Substitutions in a minibinder against a fungal 4'-phosphopantetheinyl transferase domain

The starting design is an 87-residue, three-helix minibinder that lies against a 4'-phosphopantetheinyl transferase domain-containing protein from Agaricomycetes, mainly through its second and third helices. All structures and outcomes here are computed, and no affinity has been measured.

Target sequence: MAILGIGVDLVNIPRITALLSRRDSQRFASRILSPDELALWQSIPLNRRVQFLAVRWGVKEAAYKAMFPVVRPTWKDLTYHGAKVADDGQWLKPSLTYRPPASSIPVIGRIHVSVSHDADYVYASVLVDGYS

Starting binder sequence: VSNEKLDELELRMRRAIRAADRAAAELAATDDPEEAAALAERVQGYIRRMDDIVIEAYENTDPDDPEDQRLFDIMFDLLEAFRSGDQ

A model of the two together, with the target as the first chain:
């Protein structure tokens, strides 16, 4: 049971607010967010979009640091799932999914993610298990 | 219409990519764990600079100017190609 790596990232929320204040902000967000994440981002109220993007930016930067150089994921290869209550009432903790291009052989195990938010910052931590 | 800021940022991006490529090549060549850790940190530092260049490029892009949009896309594509290991 080896650990491939750990990565952390701090995201300045006002910086994300400034990026998303531009009228072409969806073009920028679409470069970072996976298709599933972009669909969710478009469906949520505007006042929630800054933190949504900040979390996913931070998680994906942390994931890259955890996997580099063995795996070099692109932003769209990664999808973050926030904490939620499942249909059966069960609490589901946050998770990160890695979907590399087809024909890639996975070289990593489970991905663990934690996110905290205080004042102006989102803190993201990602730990990646090694493969066997 | 020329956008001097975006032209400057593209030059800076290409310089950062060349430096990052050299560090990544040294990282791939080394068997020394301490050297590998230092080189990985250096590559991540260059990635952070490239991220900042892309964000600054986005901030200086005129949304109504197709040439500005093309320059931003080129810089973002360069960053993505480096991050994924495409050469």
């Amino acid at each position: 049971m080896a650990i491939l790596g750990i990565g952390v990232d701090l995201v300045n929320i006002p910086r994300i607010t400034a990026l998303l204040s531009r009228r072409d902000s969806q073009r920028f967000a679409s470069r970072i967010l996976s298709p599933d994440e972009l669909a969710l981002w478009q469906s949520i109220p505007l006042n929630r979009r800054v933190q949504f993007l900040a979390v996913r930016w931070g998680v994906k930067e942390a994931a890259y640091k955890a996997m580099f150089p063995v795996v070099r994921p692109t932003w769209k290869d990664l999808t973050y799932h926030g904490a939620k209550v499942a249909d059966d009432g069960q609490w589901l903790k946050p998770s990160l999914t890695y979907r590399p291009p087809a024909s890639s052989i996975p070289v990593i195990g489970r991905i663990h993610v934690s996110v905290s938010h205080d004042a102006d910052y989102v803190y993201a931590s990602v730990l990646v298990d090694g493969y066997s | 219409v020329s956008n001097e800021k975006l032209d400057e940022l593209e030059l800076r991006m290409r310089r950062a990519i060349r430096a990052a490529d050299r560090a990544a090549a040294e990282l791939a060549a080394t068997d020394d764990p301490e050297e590998a850790a230092a080189l990985a940190e250096r590559v991540q530092g260059y990635i952070r600079r490239m991220d900042d260049i892309v964000i600054e490029a986005y901030e200086n892009t005129d949304p109504d100017d197709p040439e500005d949009q093309r320059l931003f896309d080129i810089m973002f594509d360069l960053l993505e190609a480096f991050r994924s290991g495409d050469q």

Binder helix 2 runs from target Phe68 and Tyr64, past Trp57 and Glu61, to Leu19. The loop that follows meets target Arg22, Arg23 and Asp24, and helix 3 returns across target Arg27, Phe28, Arg31 and Trp75. Each variant carries substitutions in the best design so far, initially the starting design, and is compared with it.

1. Does G85L leave binding unchanged? Prediction: No, binding goes down. Gly85, in the binder's tail, only grazes target Arg72. Leucine rests against that arginine, but binder Phe72 loses contact with target Phe28. The tail may need glycine's flexibility more than extra contact.

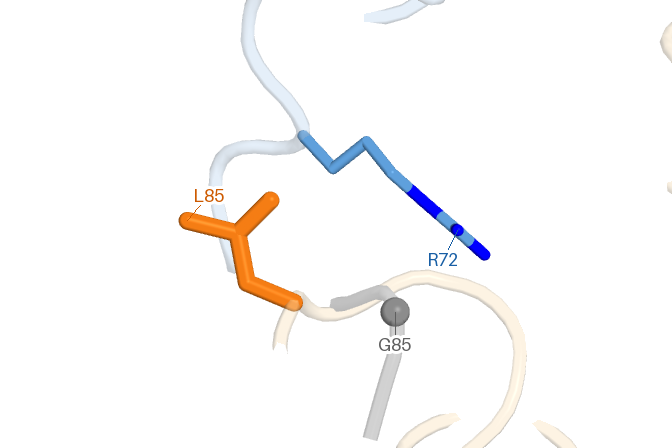
G85L beside target Arg72, with the old side chain gray, the new one orange and target residues blue. The close-ups each come from a single predicted structure, whose polar contacts are dashed; the text goes by what most predictions agree on, which may be fewer bonds.

2. What does Y58V do to binding? Prediction: It impairs binding. Tyr58, on binder helix 2, lies against target Leu19, Arg22, Asp24 and Phe28, and hydrogen-bonds to Asp24 and the backbone of Leu19 and Ser25. Valine still touches Leu19 and Phe28 but cannot make those side-chain bonds. A new salt bridge from binder Glu59 to target Arg15 apparently does not compensate.

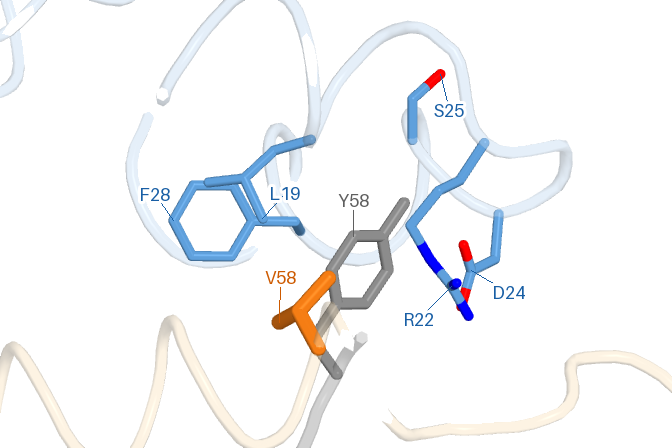
Y58V with target Leu19, Arg22, Asp24, Ser25 and Phe28.

3. If we introduce Y58H+Q69E, should we expect the binder to improve? Prediction: No, expect a steep decline. Histidine keeps the hydrogen bond to target Leu19 but loses Asp24 and Ser25. On binder helix 3, Glu69 turns a glancing contact with target Arg27 into a salt bridge, yet sits near the like charge of target Asp24. Either substitution could be responsible.

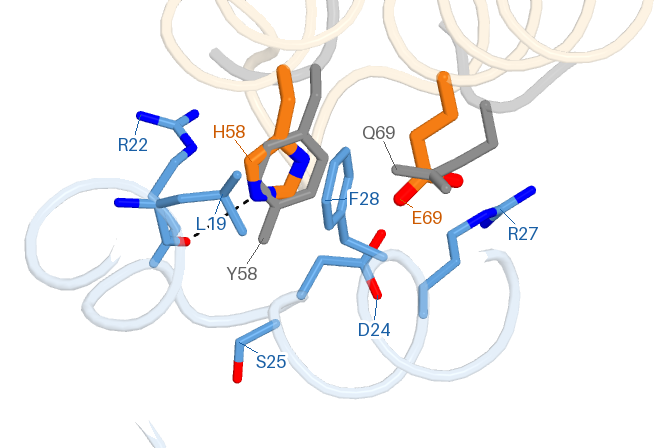
Y58H+Q69E with target Leu19, Arg22, Asp24, Ser25, Arg27 and Phe28.

4. Does Y58T+E80D leave binding unchanged? Prediction: No, binding goes down. Threonine has a hydroxyl but little reach, and makes the same reduced contacts as valine. Asp80, on binder helix 3, keeps the salt bridge to target Arg31 and hydrogen-bonds to target Trp75 instead of lying against it. Given the valine result, losing tyrosine is the likelier cause.

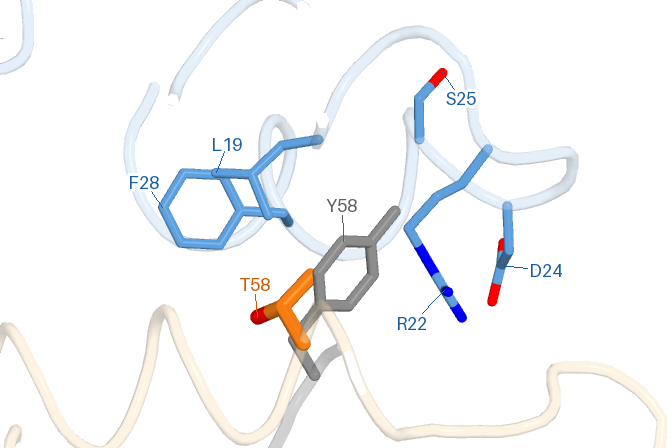
Y58T with target Leu19, Arg22, Asp24, Ser25 and Phe28.

5. How does Y58Q+F76W affect binding? Prediction: It weakens binding. Glutamine keeps a hydrogen bond to target Asp24 but loses those to the Leu19 and Ser25 backbone. Phe76, on binder helix 3, nestles against target Arg31, Ile32 and Trp75; tryptophan gives up Trp75 while reaching target Phe28 and Trp57. The two effects cannot be separated here.

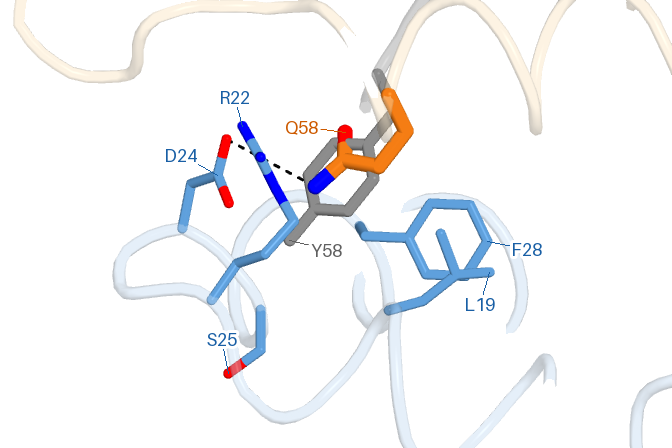
Y58Q with target Leu19, Arg22, Asp24, Ser25 and Phe28.

6. Should we expect E80M to improve the binder? Prediction: No, expect a decline. Binder Glu80 both leans on target Trp75 and forms a salt bridge with target Arg31. Methionine preserves only the tryptophan contact, which suggests that the negative charge is useful on this arginine-rich face.

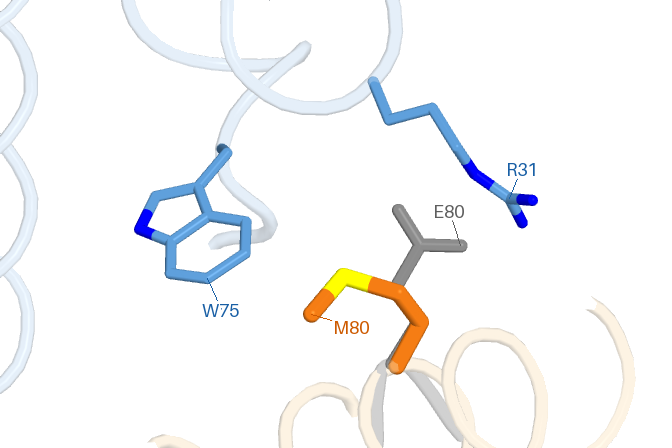
E80M with target Arg31 and Trp75.

7. Is binding unchanged by F76L? Prediction: No, it drops. Leucine still touches target Arg31 but no longer reaches Ile32 or Trp75, and binder Glu59 loses its backbone hydrogen bond to target Arg22. Being hydrophobic seems insufficient at position 76 if the side chain leaves that patch uncovered.

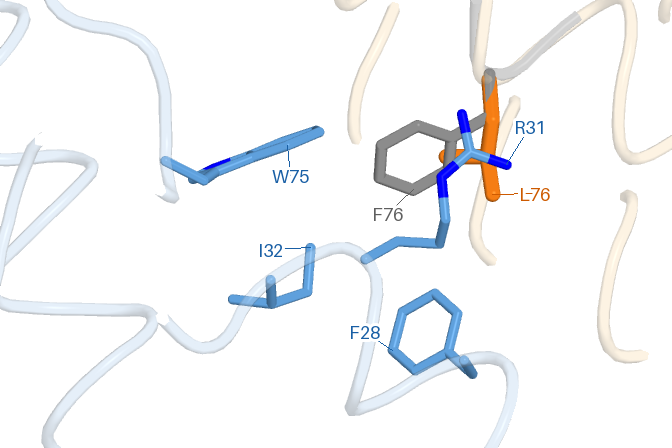
F76L with target Phe28, Arg31, Ile32 and Trp75.

8. What does G85E do to binding? Prediction: It impairs binding. Glutamate in the binder's tail lies against target Arg72 without forming a salt bridge. The contacts do not explain the decline, but since leucine fares similarly, the cost may lie in replacing glycine at all.

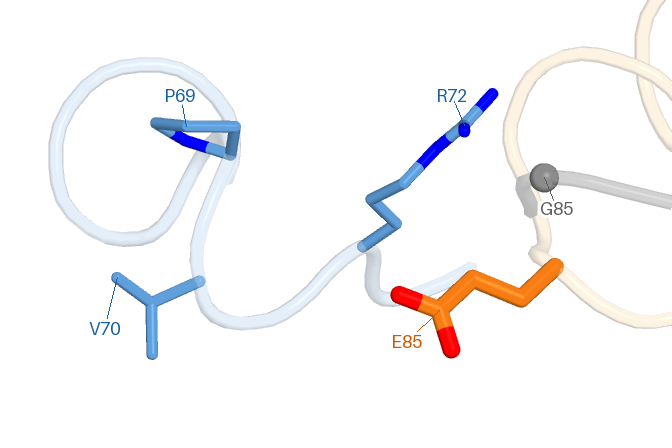
G85E with target Pro69, Val70 and Arg72.

9. If we introduce Q44S+F82K, should the binder improve? Prediction: No, expect a large decline. On binder helix 2, Gln44 touches target Lys65, whereas serine only brushes target Phe68. On helix 3, lysine loses the backbone hydrogen bond that Phe82 makes to target Arg72. Binder Leu27 and Phe72 also lose target Phe68 and Phe28, respectively, suggesting a wider loosening that cannot be assigned to either substitution.

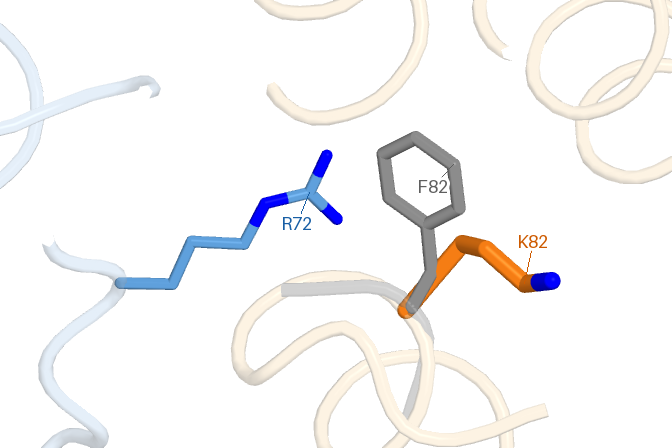
F82K beside target Arg72.

10. Does E59R+F76W leave binding unchanged? Prediction: Yes, essentially unchanged. Despite the reversed charge, binder residue 59 keeps its contact with target Leu19 and backbone bond to Arg22. This time binder Trp76 retains target Arg31, Ile32 and Trp75 and adds Phe28, which binder Phe72 lets go. Tryptophan thus seems tolerable, pointing toward Y58Q as the liability in variant 5.

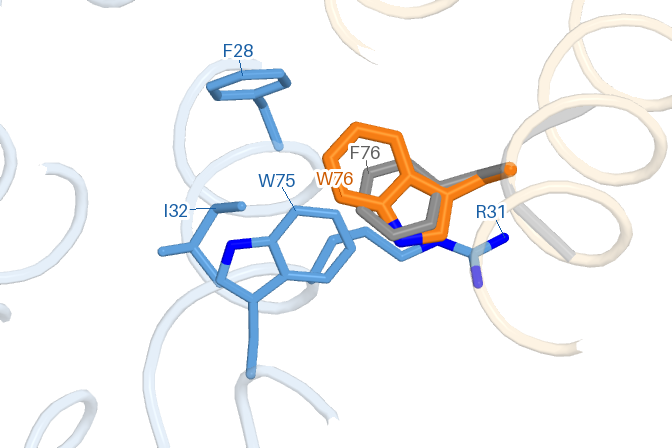
F76W with target Phe28, Arg31, Ile32 and Trp75.

11. What effect does P63E+S84A have on binding? Prediction: It leaves binding about the same. Pro63, in the binder's loop, rests on target Arg23 and Asp24. Glutamate adds hydrogen bonds to their backbone and a salt bridge to target Arg22, but repulsion from Asp24 may cancel the benefit. Binder Ala84, like serine, only skims target Arg72 and Thr74.

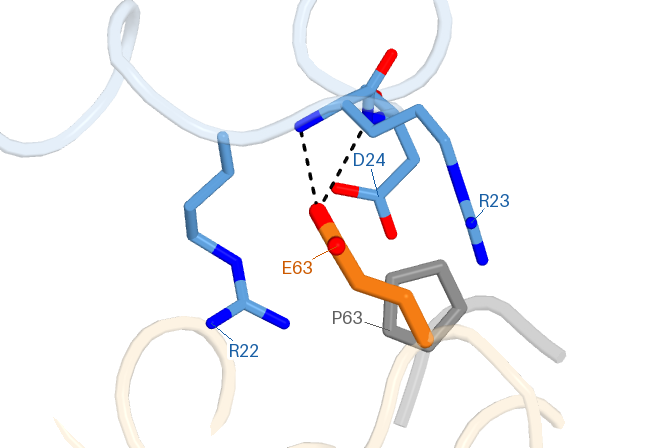
P63E with target Arg22, Arg23 and Asp24.

12. Should we expect improvement from D77Y+R83E? Prediction: No, expect a severe decline. The variant cannot be placed reliably on the target, so its contacts are unknown. Both substitutions remove helix 3 salt bridges: binder Asp77 to target Arg31, and binder Arg83 to target Glu61. Arg83 also lies against target Tyr64 and Trp75, and glutamate there would plausibly repel Glu61, though neither change is tested alone.

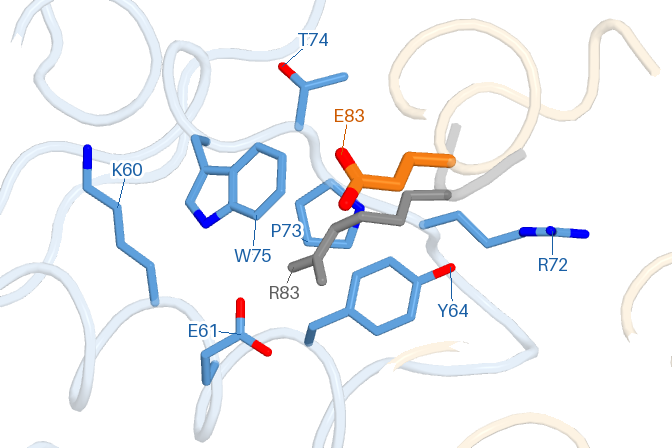
R83E, laid onto the earlier design's pose, with target Glu61, Tyr64, Arg72 and Trp75 among the residues drawn.

13. Does V43M+P63Y leave binding unchanged? Prediction: No, binding goes down. Methionine on binder helix 2 touches target Phe68 just as valine does. Tyrosine in the loop keeps target Asp24 but loses Arg23. That loss, or the loss of proline's rigidity, may matter, but a cost from methionine cannot be excluded.

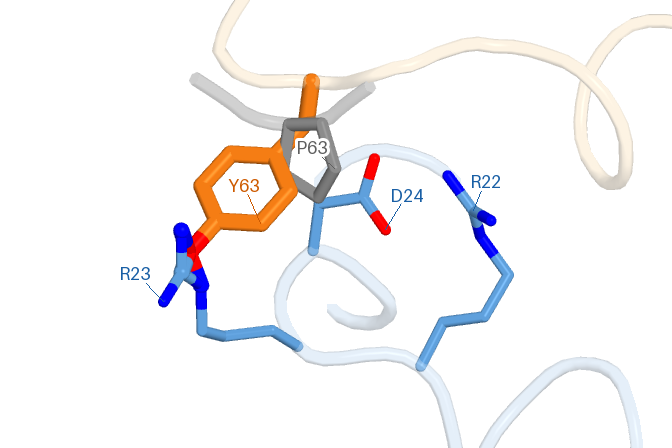
P63Y with target Arg22, Arg23 and Asp24.

14. What does F76I do to binding? Prediction: It leaves binding roughly unchanged. Isoleucine loses target Ile32, and binder Tyr58 loses its bond to the target Leu19 backbone. Unlike leucine, however, isoleucine touches target Trp75 as well as Arg31, so reaching Trp75 may matter more than having an aromatic ring.

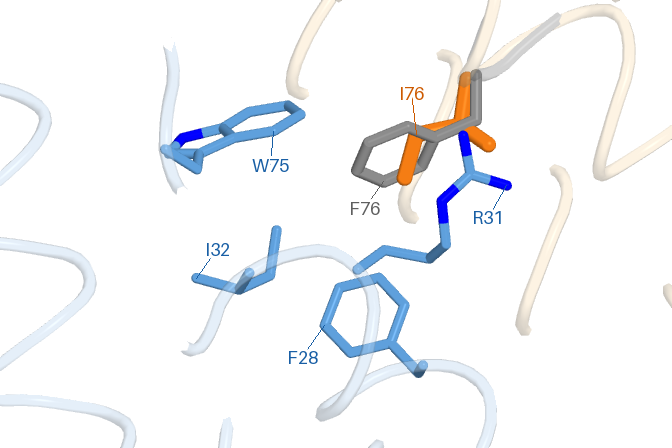
F76I with target Phe28, Arg31, Ile32 and Trp75.

15. If we introduce D51K+D86R, should we expect the binder to improve? Prediction: Yes, improvement expected. Asp51, on binder helix 2, sits near the like charge of target Glu61. Lysine turns that repulsion into a salt bridge and lays its long chain against target Trp57. In the tail, where Asp86 has no lasting contact, arginine pairs with the target's Asp77 and touches its Pro101. Nearby, binder Gln44 shifts from target Lys65 to Phe68. Either substitution could supply the gain, and both are carried forward in the new best design so far.

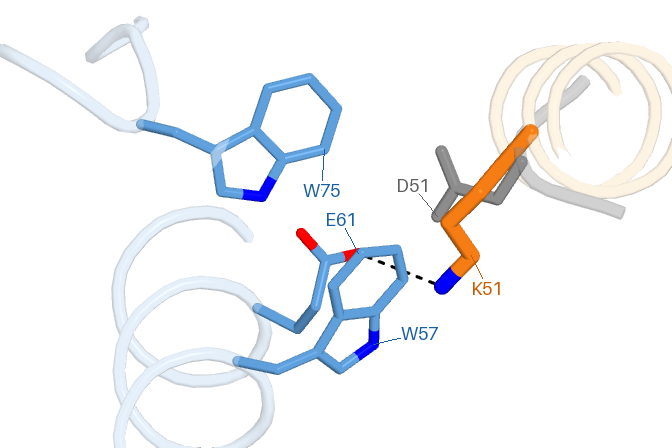
D51K with target Trp57, Glu61 and Trp75.

16. Does F72M+F76L leave binding unchanged? Prediction: No, binding falls sharply. Binder Phe72 lies against target Phe28, but methionine finds no consistent partner. Binder Leu76 touches target Phe28 and Arg31 while again missing Ile32 and Trp75. F76L alone was predicted to cost less, albeit in the starting design, so removing both rings from helix 3 probably compounds the damage.

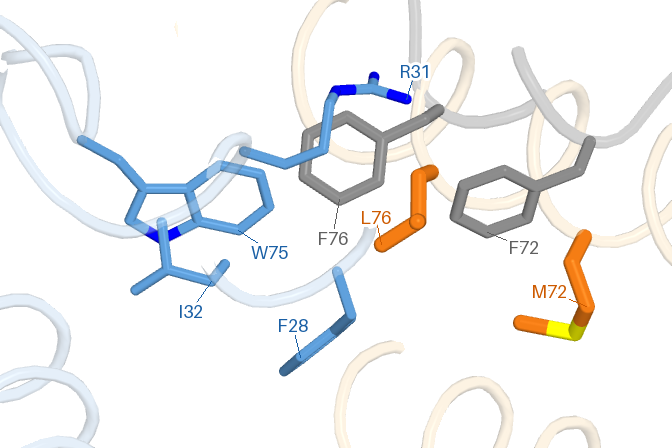
F72M+F76L with target Phe28, Arg31, Ile32 and Trp75.

17. How does Q44L affect binding? Prediction: It enhances binding. In the best design so far, binder Gln44 touches target Phe68. Leucine keeps that contact and adds target Tyr64, and a nonpolar side chain probably suits these aromatic rings better than a polar amide. Q44L is carried forward, joining D51K+D86R.

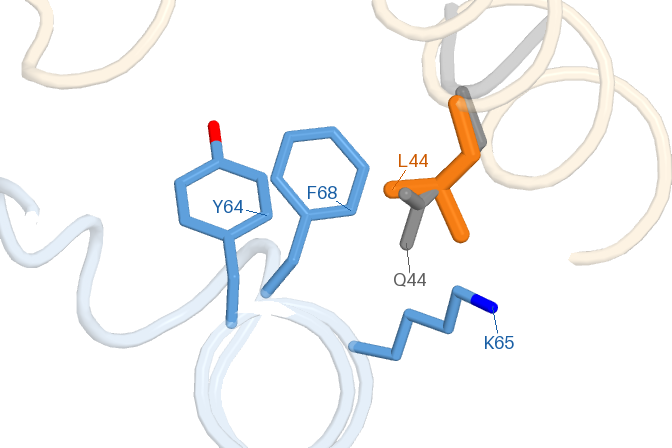
Q44L with target Tyr64, Lys65 and Phe68.

18. Should we expect F76K to improve the binder? Prediction: No, expect a large decline. Lysine puts a positive charge beside target Arg31 and abandons Ile32 and Trp75, and binder Leu79 loses Trp75 too. Repulsion on top of lost nonpolar contact would explain why it fares worse than leucine.

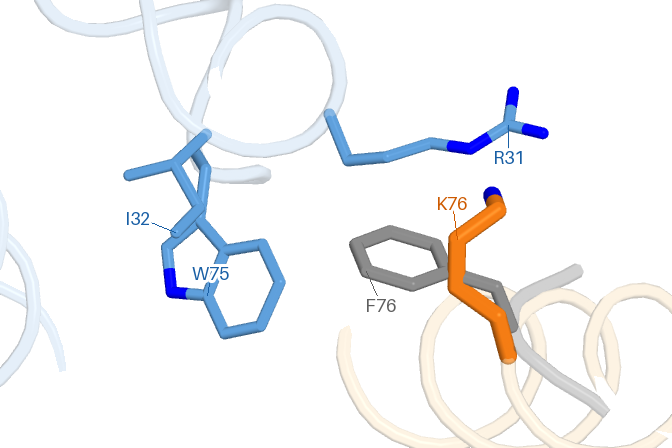
F76K with target Arg31, Ile32 and Trp75.

The best design overall is variant 17, which carries Q44L+D51K+D86R. It is predicted to bind better than the starting design, and its interface is modelled with confidence.

Final binder sequence: VSNEKLDELELRMRRAIRAADRAAAELAATDDPEEAAALAERVLGYIRRMKDIVIEAYENTDPDDPEDQRLFDIMFDLLEAFRSGRQ

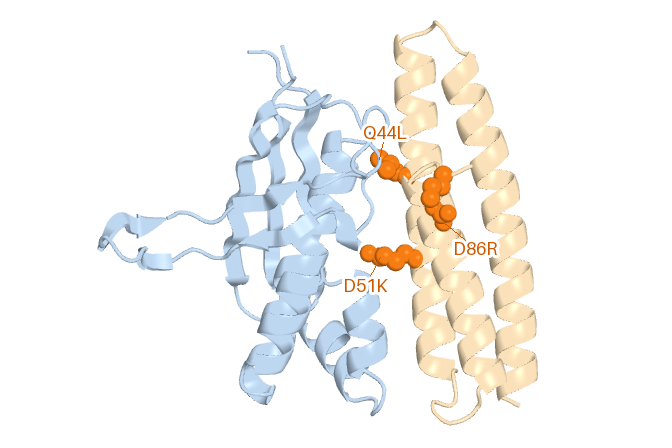
The final complex, with the target pale blue, the binder pale orange and the side chains that differ from the start as orange spheres.

What does this target want from a binder? Along binder helix 2, the predictions favor leucine at 44 against target Tyr64 and Phe68, and tyrosine at 58, whose ring and hydroxyl span the target's Leu19 to Phe28 stretch. They also favor lysine at 51, facing target Glu61 and Trp57, together with arginine at 86. That pair is only tested jointly, and Arg86 shows no steady target contact in the final model.

Along helix 3, the predictions favor a hydrophobic side chain at 76 that reaches target Trp75: phenylalanine or isoleucine, and possibly tryptophan. They support keeping acids at 73, 77 and 80 toward target Arg27 and Arg31, along with Phe72, Phe82 and Arg83. Of these, only position 80 is changed on its own, and 73 is never changed.

The changes to avoid, on these predictions, are shortening Tyr58, putting leucine or lysine at 76, removing the charge at 80, stripping out the salt bridges at 77 and 83 together, and replacing Gly85 with leucine or glutamate. A new salt bridge is no assurance of a predicted gain, particularly when its acid also sits near target Asp24.